# Swap by swap: a nanobody against peptidylprolyl isomerase

The target is a peptidylprolyl isomerase: MGVDLETISPGDGRTFPKKGQTCVVHYTGMLQNGRKFDSSRDRNKPFKFKIGRQEVIKGWEEGVAQMSLGQRAKLTCSPDVAYGATGHPGVIPPNATLIFDVELIRIE

The starting nanobody, numbered sequentially like the target: QLQLVESGGGLVQAGGSMRLSCAASGSVAGYVMGWHRQAPGKQRELVAAIMNENIYYDDSVKGRFTISRDNTKNTVYLQMNSLKVEDTAVYYCARQDSLVSIRYYWGQGTQVTVSS

Modelled complex:
């Protein structure tokens, strides 16, 4: 599995996102060296996506699906479930492991 | 659905300048906005991108091209100076809702032809 999930704060342990539901999250994305590259918290605006609909990188598809409502977790995404050898020029280098602090605020 | 409409392309002599515009039907603020180009026989490549305060340029255009945006007009610009024949391509505007999002919204493209 190309994504590793470590709980920072537990969720309810019962309510998990199902395919097609909208996950509402706050996140901070960092390179492995700790450099922040993106954060919804800096924008004061939660990020929304429909899980199981290929709207986000694969590591998020797999990782957020394992989170219960209210959980805050560290997702470590290897390159194969993130941006691979290509990266995202100017922001994400090639073959980068990405670390996300993700909080699942709501499922809609 | 979000629409992106590029304009400003055309024929220009080498060494000349041209400004491309991308009018969005929705917000450009807080999103990853980019200009990509596709030359004949080549794959589409990212030329420039802007996200909040971060700006990226491909090495081939650095110092010659400037990306900017007007959030009140929902418009993104690409100022192209010192144009070369190698800059000839169809230029596409793109929006990506965040770096983790793999969905792109594309414009129709505008042709830029640089003649020697």
């Amino acid at each position: 599995m190309g994504v590793d999930l470590e709980t920072i704060s537990p969720g309810d342990g019962r309510t998990f996102p199902k395919k097609g539901q909208t996950c509402v999250v706050h996140y901070t994305g960092m390179l492995q060296n700790g450099r922040k590259f993106d954060s919804s918290r800096d924008r004061n605006k939660p990020f929304k996506f429909k899980i199981g609909r290929q709207e986000v990188i694969k590591g998020w598809e797999e990782g957020v699906a394992q989170m219960s409502l209210g959980q805050r977790a560290k997702l470590t995404c290897s390159p194969d479930v993130a941006y691979g050898a290509t990266g995202h020029p100017g922001v994400i280098p090639p073959n980068a492991t990405l670390i996300f602090d993700v909080e699942l605020i709501r499922i809609e | 659905q979000l629409q992106l409409v590029e304009s400003g392309g055309g024929l220009v002599q080498a060494g000349g300048s041209m400004r491309l515009s991308c009018a969005a039907s929705g917000s450009v603020a807080g999103y990853v906005m980019g200009w990509h180009r596709q030359a004949p026989g080549k794959q589409r490549e990212l030329v420039a991108a802007i996200m909040n305060e971060n700006i990226y340029y491909d090495d081939s255009v650095k110092g010659r091209f400037t990306i900017s945006r007007d959030n009140t007009k929902n418009t993104v610009y690409l100022q192209m100076n010192s144009l070369k024949v190698e800059d000839t391509a169809v230029y596409y505007c793109a929006r990506q809702d965040s770096l983790v999002s793999i969905r792109y919204y594309w414009g129709q493209g505008t042709q830029v032809t640089v003649s020697s």

All structures and outcomes here come from a structural model, so they are plausible predictions that no measurement has confirmed.

## Trial 1: threonine in place of Leu99

Q: What happens with threonine in place of Leu99, in the binder's CDR3 loop?

A: Predicted affinity falls sharply, and the starting design remains the running best. Leucine rests against the target's Phe37, Asp38, His88 and Val91, while its backbone hydrogen-bonds to Tyr83. With threonine, the model cannot place the binder reliably. A shorter, more polar side chain probably fills this largely hydrophobic site poorly.

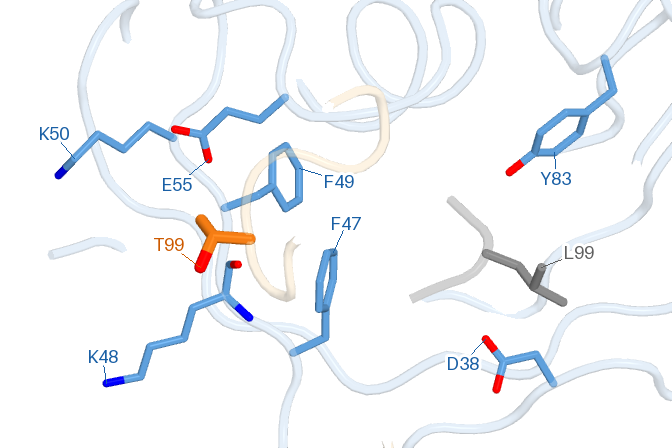
Threonine (orange) in place of Leu99 (gray), laid onto the earlier pose, with target residues including Asp38 and Tyr83 in blue. The close-ups each come from a single predicted structure, whose polar contacts are dashed; the text counts only contacts that most of the models share.

## Trial 2: alanine in place of Ser98

Q: How does alanine fare in place of Ser98, next door in CDR3?

A: It outperforms the start in silico and becomes the running best. Serine touches the target's Phe47, whereas alanine meets Tyr27 too, and a methyl group plausibly suits these rings better than a hydroxyl. Elsewhere, binder Tyr31 and Asp97 engage target Arg43, and binder Leu99 reaches target Ile92, though binder Val100 leaves Phe47.

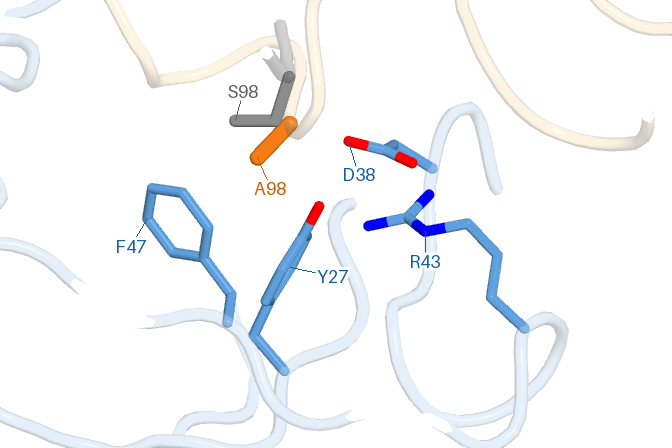
Alanine in place of Ser98, with target Tyr27, Asp38, Arg43 and Phe47.

## Trial 3: leucine in place of Val100

Q: What does leucine do in place of CDR3's Val100?

A: The swap is predicted to impair binding, so valine stays. Valine nestles against the target's Ile57, Trp60 and Phe100. Leucine keeps the backbone hydrogen bonds but trades Phe100 for Tyr27, Phe47 and Val56. The binder also loses its hold on target Arg43, and its Ala98 parts from Tyr27, suggesting that the extra bulk displaces the loop.

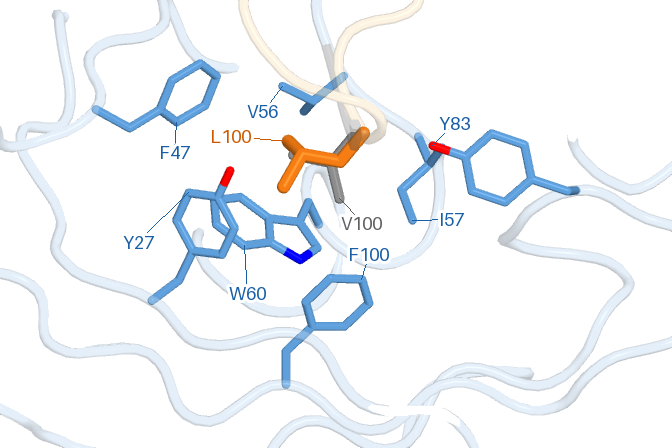
Leucine in place of Val100, with target Tyr27, Phe47, Ile57, Trp60 and Phe100.

## Trial 4: tyrosine in place of Ser101

Q: What about tyrosine in place of Ser101, also in CDR3?

A: This variant is far less likely to bind, by the model, and is dropped. Serine lies against the target's Phe47. Tyrosine yields no dependable structure to inspect, but there may simply be no room for its ring.

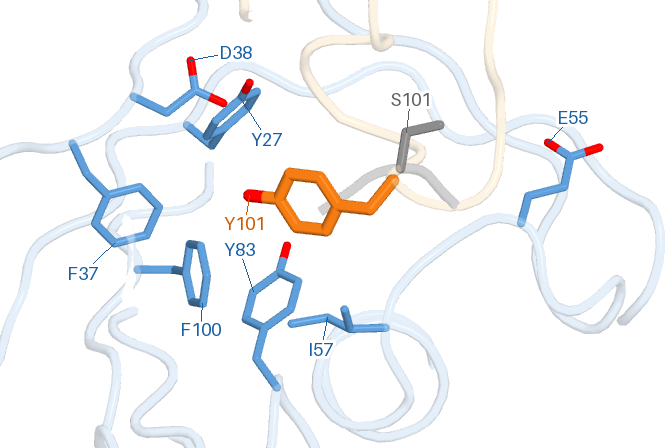
Tyrosine in place of Ser101, laid onto the earlier pose, with target residues including Tyr27, Glu55 and Ile57.

## Trial 5: phenylalanine in place of Tyr31

Q: In the binder's CDR1, what comes of phenylalanine in place of Tyr31?

A: It underperforms the running best in silico, and tyrosine is kept. Tyrosine leans on the target's Arg43, while phenylalanine finds no lasting contact. The backbone hydrogen bond between binder Asp97 and Arg43 goes too. As the side chains differ only by a hydroxyl, that group may help seat the ring beside the arginine.

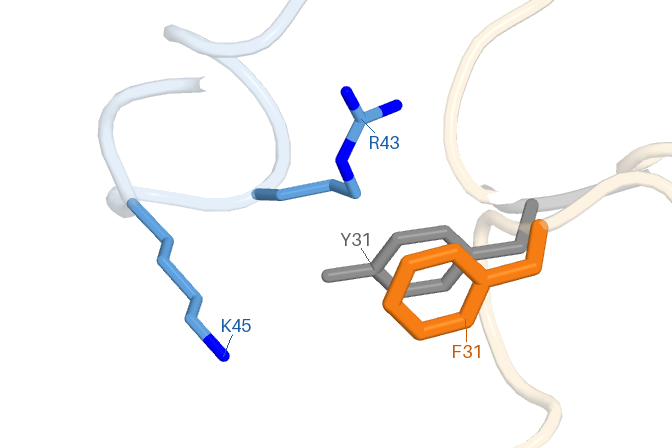
Phenylalanine in place of Tyr31, with target Arg43 and Lys45.

## Trial 6: lysine in place of Arg103

Q: How does the binder respond to lysine in place of Arg103, in CDR3?

A: Predicted affinity holds about level, and the running best keeps arginine. Both side chains lie against the target's Glu55 and form a salt bridge with it, so either positive group appears to serve.

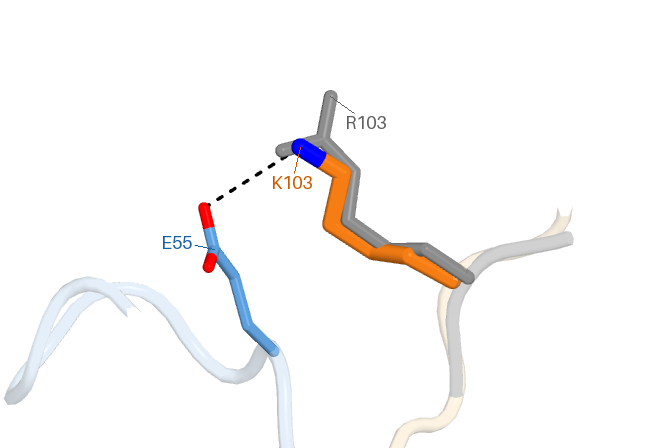
Lysine in place of Arg103, with target Glu55.

## Trial 7: methionine in place of Gln96

Q: What follows from methionine in place of Gln96, early in CDR3?

A: Predicted affinity falls, so glutamine remains. Its hydrogen bond to the target's His88 gives way to simple packing, and binder Val100 picks up target Phe47. It is tempting to blame the missing bond, but these contacts alone do not establish the cause.

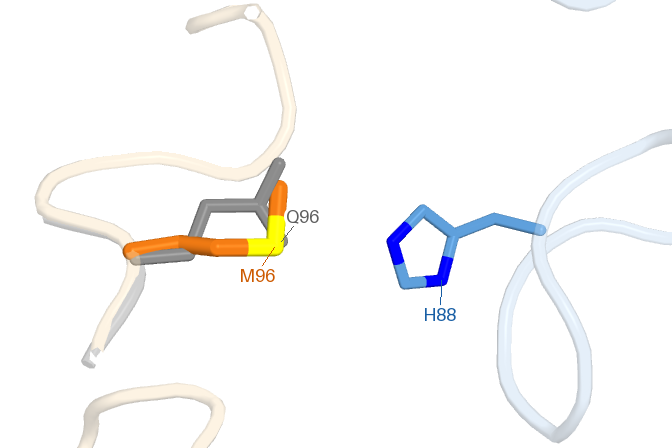
Methionine in place of Gln96, with target His88.

## Trial 8: leucine in place of Ile102

Q: What changes with leucine in place of its isomer Ile102, in CDR3?

A: The design is more likely to bind, by the model, and takes over as the running best. Just before the swap, isoleucine contacts only the target's Glu55, through packing and a backbone-to-backbone hydrogen bond. Leucine preserves both and also reaches Val56 and Ile57. Branching farther from the backbone may help it settle on this nonpolar patch, although isoleucine touches the same residues in the starting design.

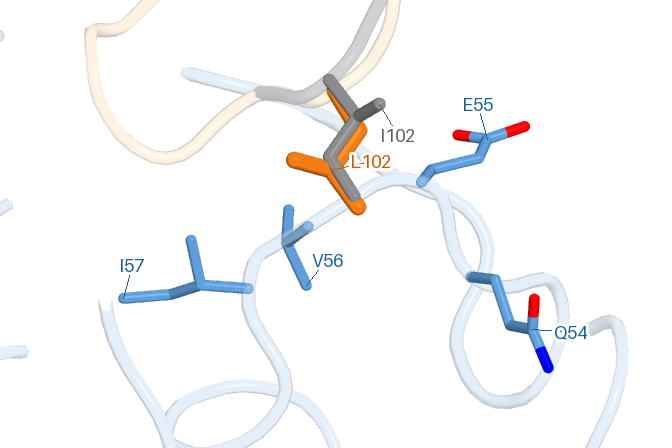
Leucine in place of Ile102, with target Gln54, Glu55, Val56 and Ile57.

## Trial 9: methionine in place of Val100

Q: How does flexible methionine do in place of the binder's Val100?

A: It underperforms in silico and is set aside. Methionine retains valine's contacts with target Ile57, Trp60 and Phe100 and adds Tyr27 and Phe47, but the backbone hydrogen bond to Tyr83 disappears. The longer side chain seems to gain its reach at the cost of backbone placement.

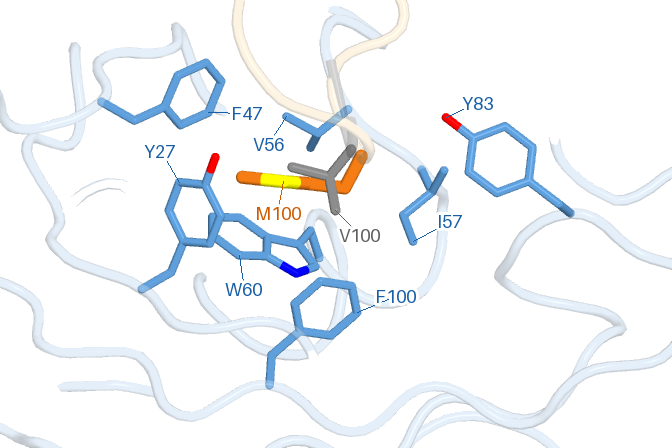
Methionine in place of Val100, with target Tyr27, Phe47, Trp60, Tyr83 and Phe100.

## Trial 10: glutamate in place of Tyr31

Q: What is the effect of glutamate in place of CDR1's Tyr31?

A: It is predicted to impair binding, and tyrosine stays. Despite its opposite charge, glutamate only grazes the target's Arg43, and binder Leu99 loses touch with target Asp38. Tyrosine's broad face probably gives the arginine a better surface to lie on.

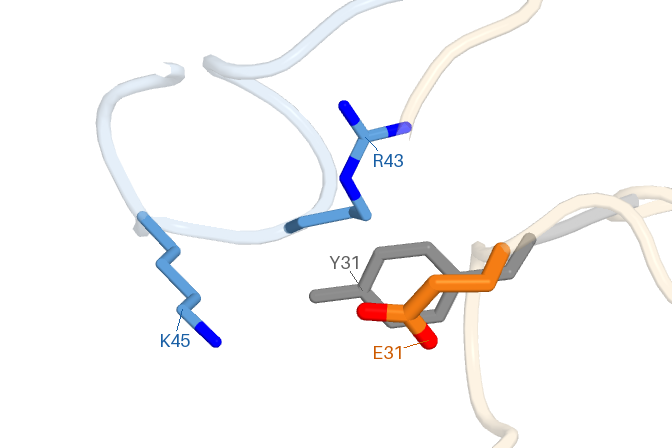
Glutamate in place of Tyr31, with target Arg43 and Lys45.

## Trial 11: serine in place of Val100

Q: And serine in place of the binder's Val100?

A: Predicted affinity falls steeply, leaving the running best unchanged. Serine still meets the target's Ile57 and Trp60, but loses Phe100 and the backbone hydrogen bond to Tyr83. It likely underfills the pocket while burying a hydroxyl among greasy side chains.

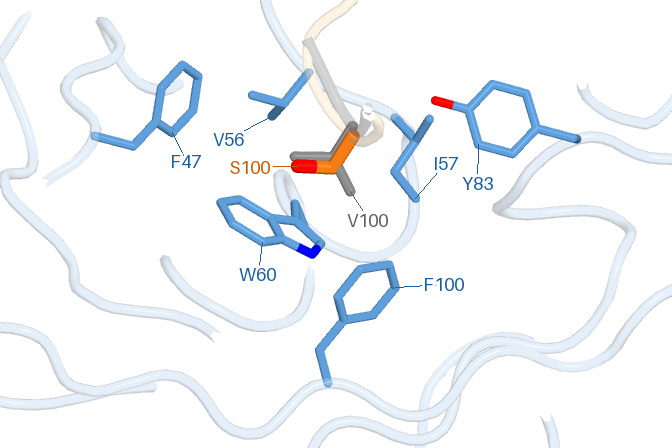
Serine in place of Val100, with target Ile57, Trp60, Tyr83 and Phe100.

## Trial 12: leucine in place of Ala98

Q: Where does leucine in place of CDR3's Ala98 leave the design?

A: It is much less likely to bind, by the model, so alanine is retained. Alanine sits against the target's Tyr27 and Phe47. Leucine instead lands by Phe37, Tyr83, His88 and Val91, the site that binder Leu99 occupies in the running best. Binder Gly30, Tyr31 and Asp97 all let go of target Arg43. Apparently the larger residue does not fit alanine's niche, and the loop shifts.

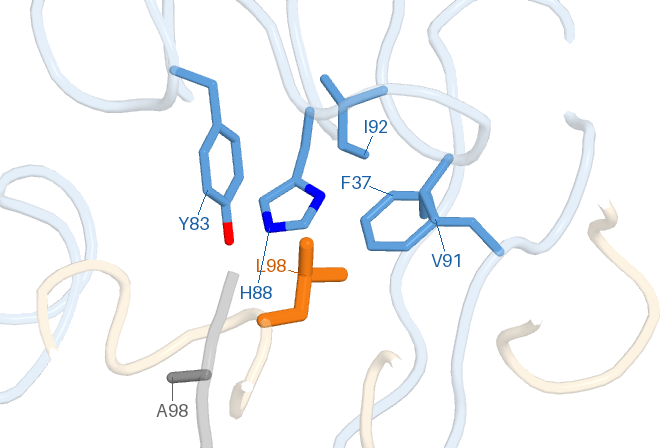
Leucine in place of Ala98, with the old binder laid onto the new pose, beside target Phe37, Tyr83, His88 and Val91.

## Trial 13: phenylalanine in place of Tyr56

Q: Over in CDR2, what does phenylalanine do in place of Tyr56?

A: The variant performs about the same in silico and is not carried forward. Either ring rests on the target's Pro89, so the hydroxyl looks dispensable. Binder Arg95 comes near the similarly charged target Lys45, with no evident net cost.

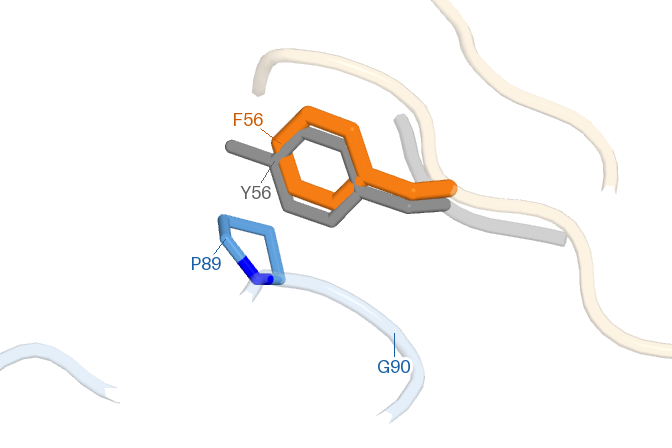
Phenylalanine in place of Tyr56, with target Pro89 and Gly90.

## Trial 14: leucine in place of Gln96

Q: What happens with leucine in place of the binder's Gln96?

A: Predicted affinity is essentially unchanged, and glutamine stays. Leucine cannot make glutamine's hydrogen bond to the target's His88 and hardly brushes that residue. The bond therefore seems optional, and its loss is unlikely to be the whole explanation for the methionine result.

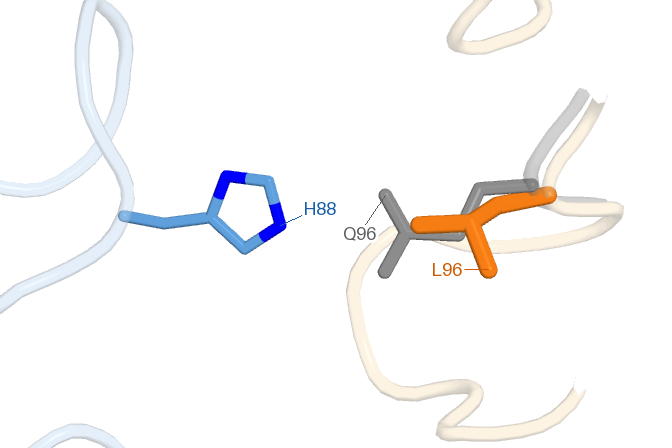
Leucine in place of Gln96, with target His88.

## Trial 15: phenylalanine in place of Leu99

Q: How does phenylalanine fare in place of CDR3's Leu99?

A: The swap is predicted to impair binding and is not kept. The ring retains leucine's partners and also presses on the target's Tyr83. However, binder Leu46 leaves target Pro89, and binder Gln96 and Val100 lose their respective hydrogen bonds to target His88 and Tyr83. Accommodating the ring may push the surrounding interface out of line.

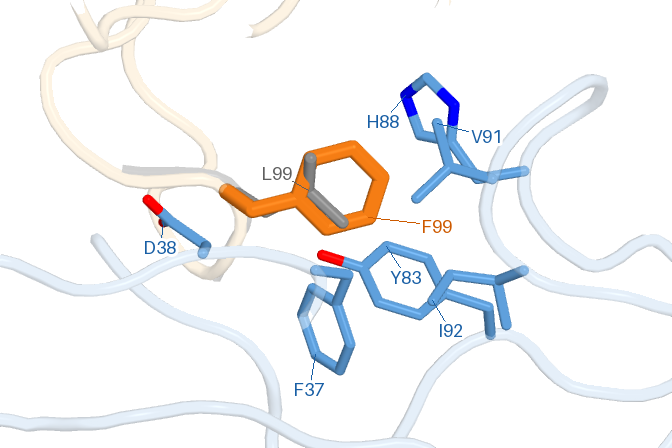
Phenylalanine in place of Leu99, with target Phe37, Asp38, Tyr83, His88, Val91 and Ile92.

## Trial 16: tyrosine in place of Val32

Q: What comes of tyrosine in place of Val32, in CDR1?

A: Predicted affinity rises sharply, making this the running best. Valine scarcely reaches the target's His88. Tyrosine lies against His88 and Val91 and hydrogen-bonds to the backbone of Pro89. It appears to span a gap, offering this target loop both a ring for packing and a polar tip.

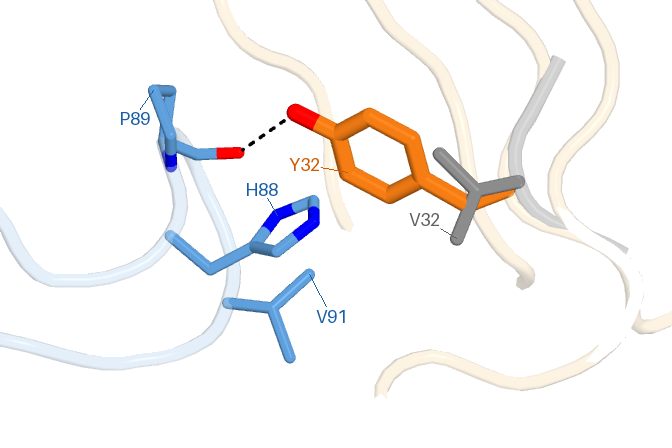
Tyrosine in place of Val32, with target His88, Pro89 and Val91.

## Trial 17: arginine in place of Gln96

Q: What about arginine in place of CDR3's Gln96?

A: It underperforms the running best in silico and is dropped. Arginine hydrogen-bonds to the target's His88, as glutamine does, and adds packing there, but binder Tyr32 loses its bond to target Pro89. The long, charged side chain may crowd the tyrosine.

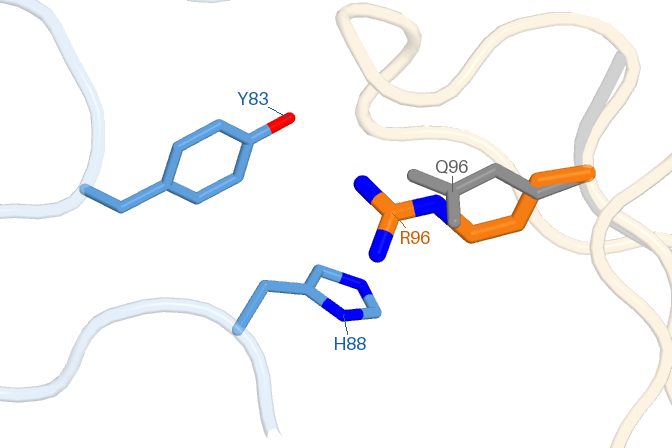
Arginine in place of Gln96, with target Tyr83 and His88.

## Trial 18: leucine in place of Arg103

Q: How does the design respond to leucine in place of CDR3's Arg103?

A: It is about as likely to bind, by the model, and arginine remains. Leucine still touches the target's Glu55, but gives up the salt bridge and a hydrogen bond to the backbone of target Lys48. Those polar contacts seem to add little, perhaps because water competes for them.

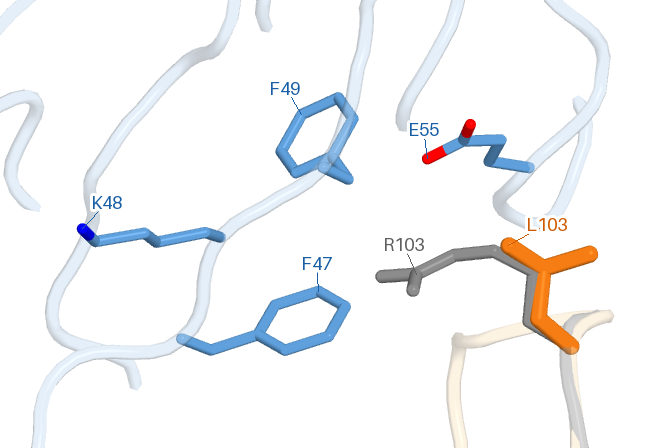
Leucine in place of Arg103, with target Phe47, Lys48, Phe49 and Glu55.

## The best design overall

The top design carries alanine in place of Ser98, leucine in place of Ile102 and tyrosine in place of Val32. It far outperforms the start in silico, and its interface is modelled with confidence.

Its sequence: QLQLVESGGGLVQAGGSMRLSCAASGSVAGYYMGWHRQAPGKQRELVAAIMNENIYYDDSVKGRFTISRDNTKNTVYLQMNSLKVEDTAVYYCARQDALVSLRYYWGQGTQVTVSS

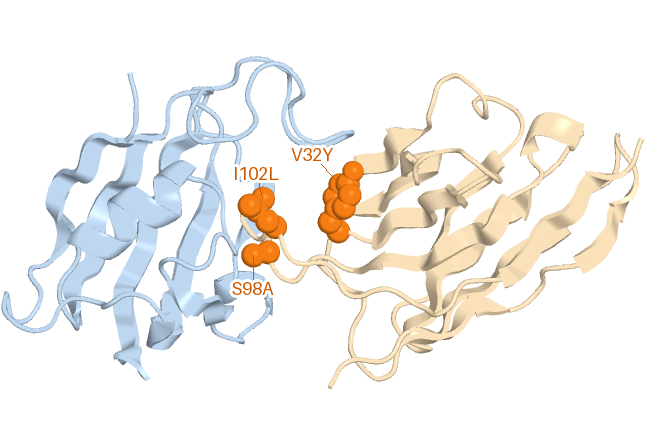
The whole final complex, with the target pale blue, the binder pale orange and the swapped side chains Tyr32, Ala98 and Leu102 as orange spheres.

## What this target wants from a binder

The predictions favor a CDR3 whose hydrophobic side chains are closely matched to the available space. Binder position 98 suits a small alanine against target Tyr27 and Phe47. Position 99 prefers leucine beside target Phe37, His88 and Val91, and position 100 prefers valine against target Ile57, Trp60 and Phe100. Leucine at 102 lies along target Glu55 and Val56, while backbone hydrogen bonds tie the loop to target Glu55, Ile57 and Tyr83.

In CDR1, the model favors tyrosine at both 31 and 32, the first against target Arg43 and the second reaching the target's loop from His88 to Val91. There is more freedom elsewhere in the binder: 56 accepts phenylalanine, 103 accepts lysine or leucine, and 96 accepts leucine, though methionine and arginine fare worse.

The swaps to avoid most are small polar residues at binder positions 99 and 100 and bulky ones at 98 and 101. Larger hydrophobic residues at 99 and 100 also lower predicted affinity, touching more of the target themselves while other contacts slip away.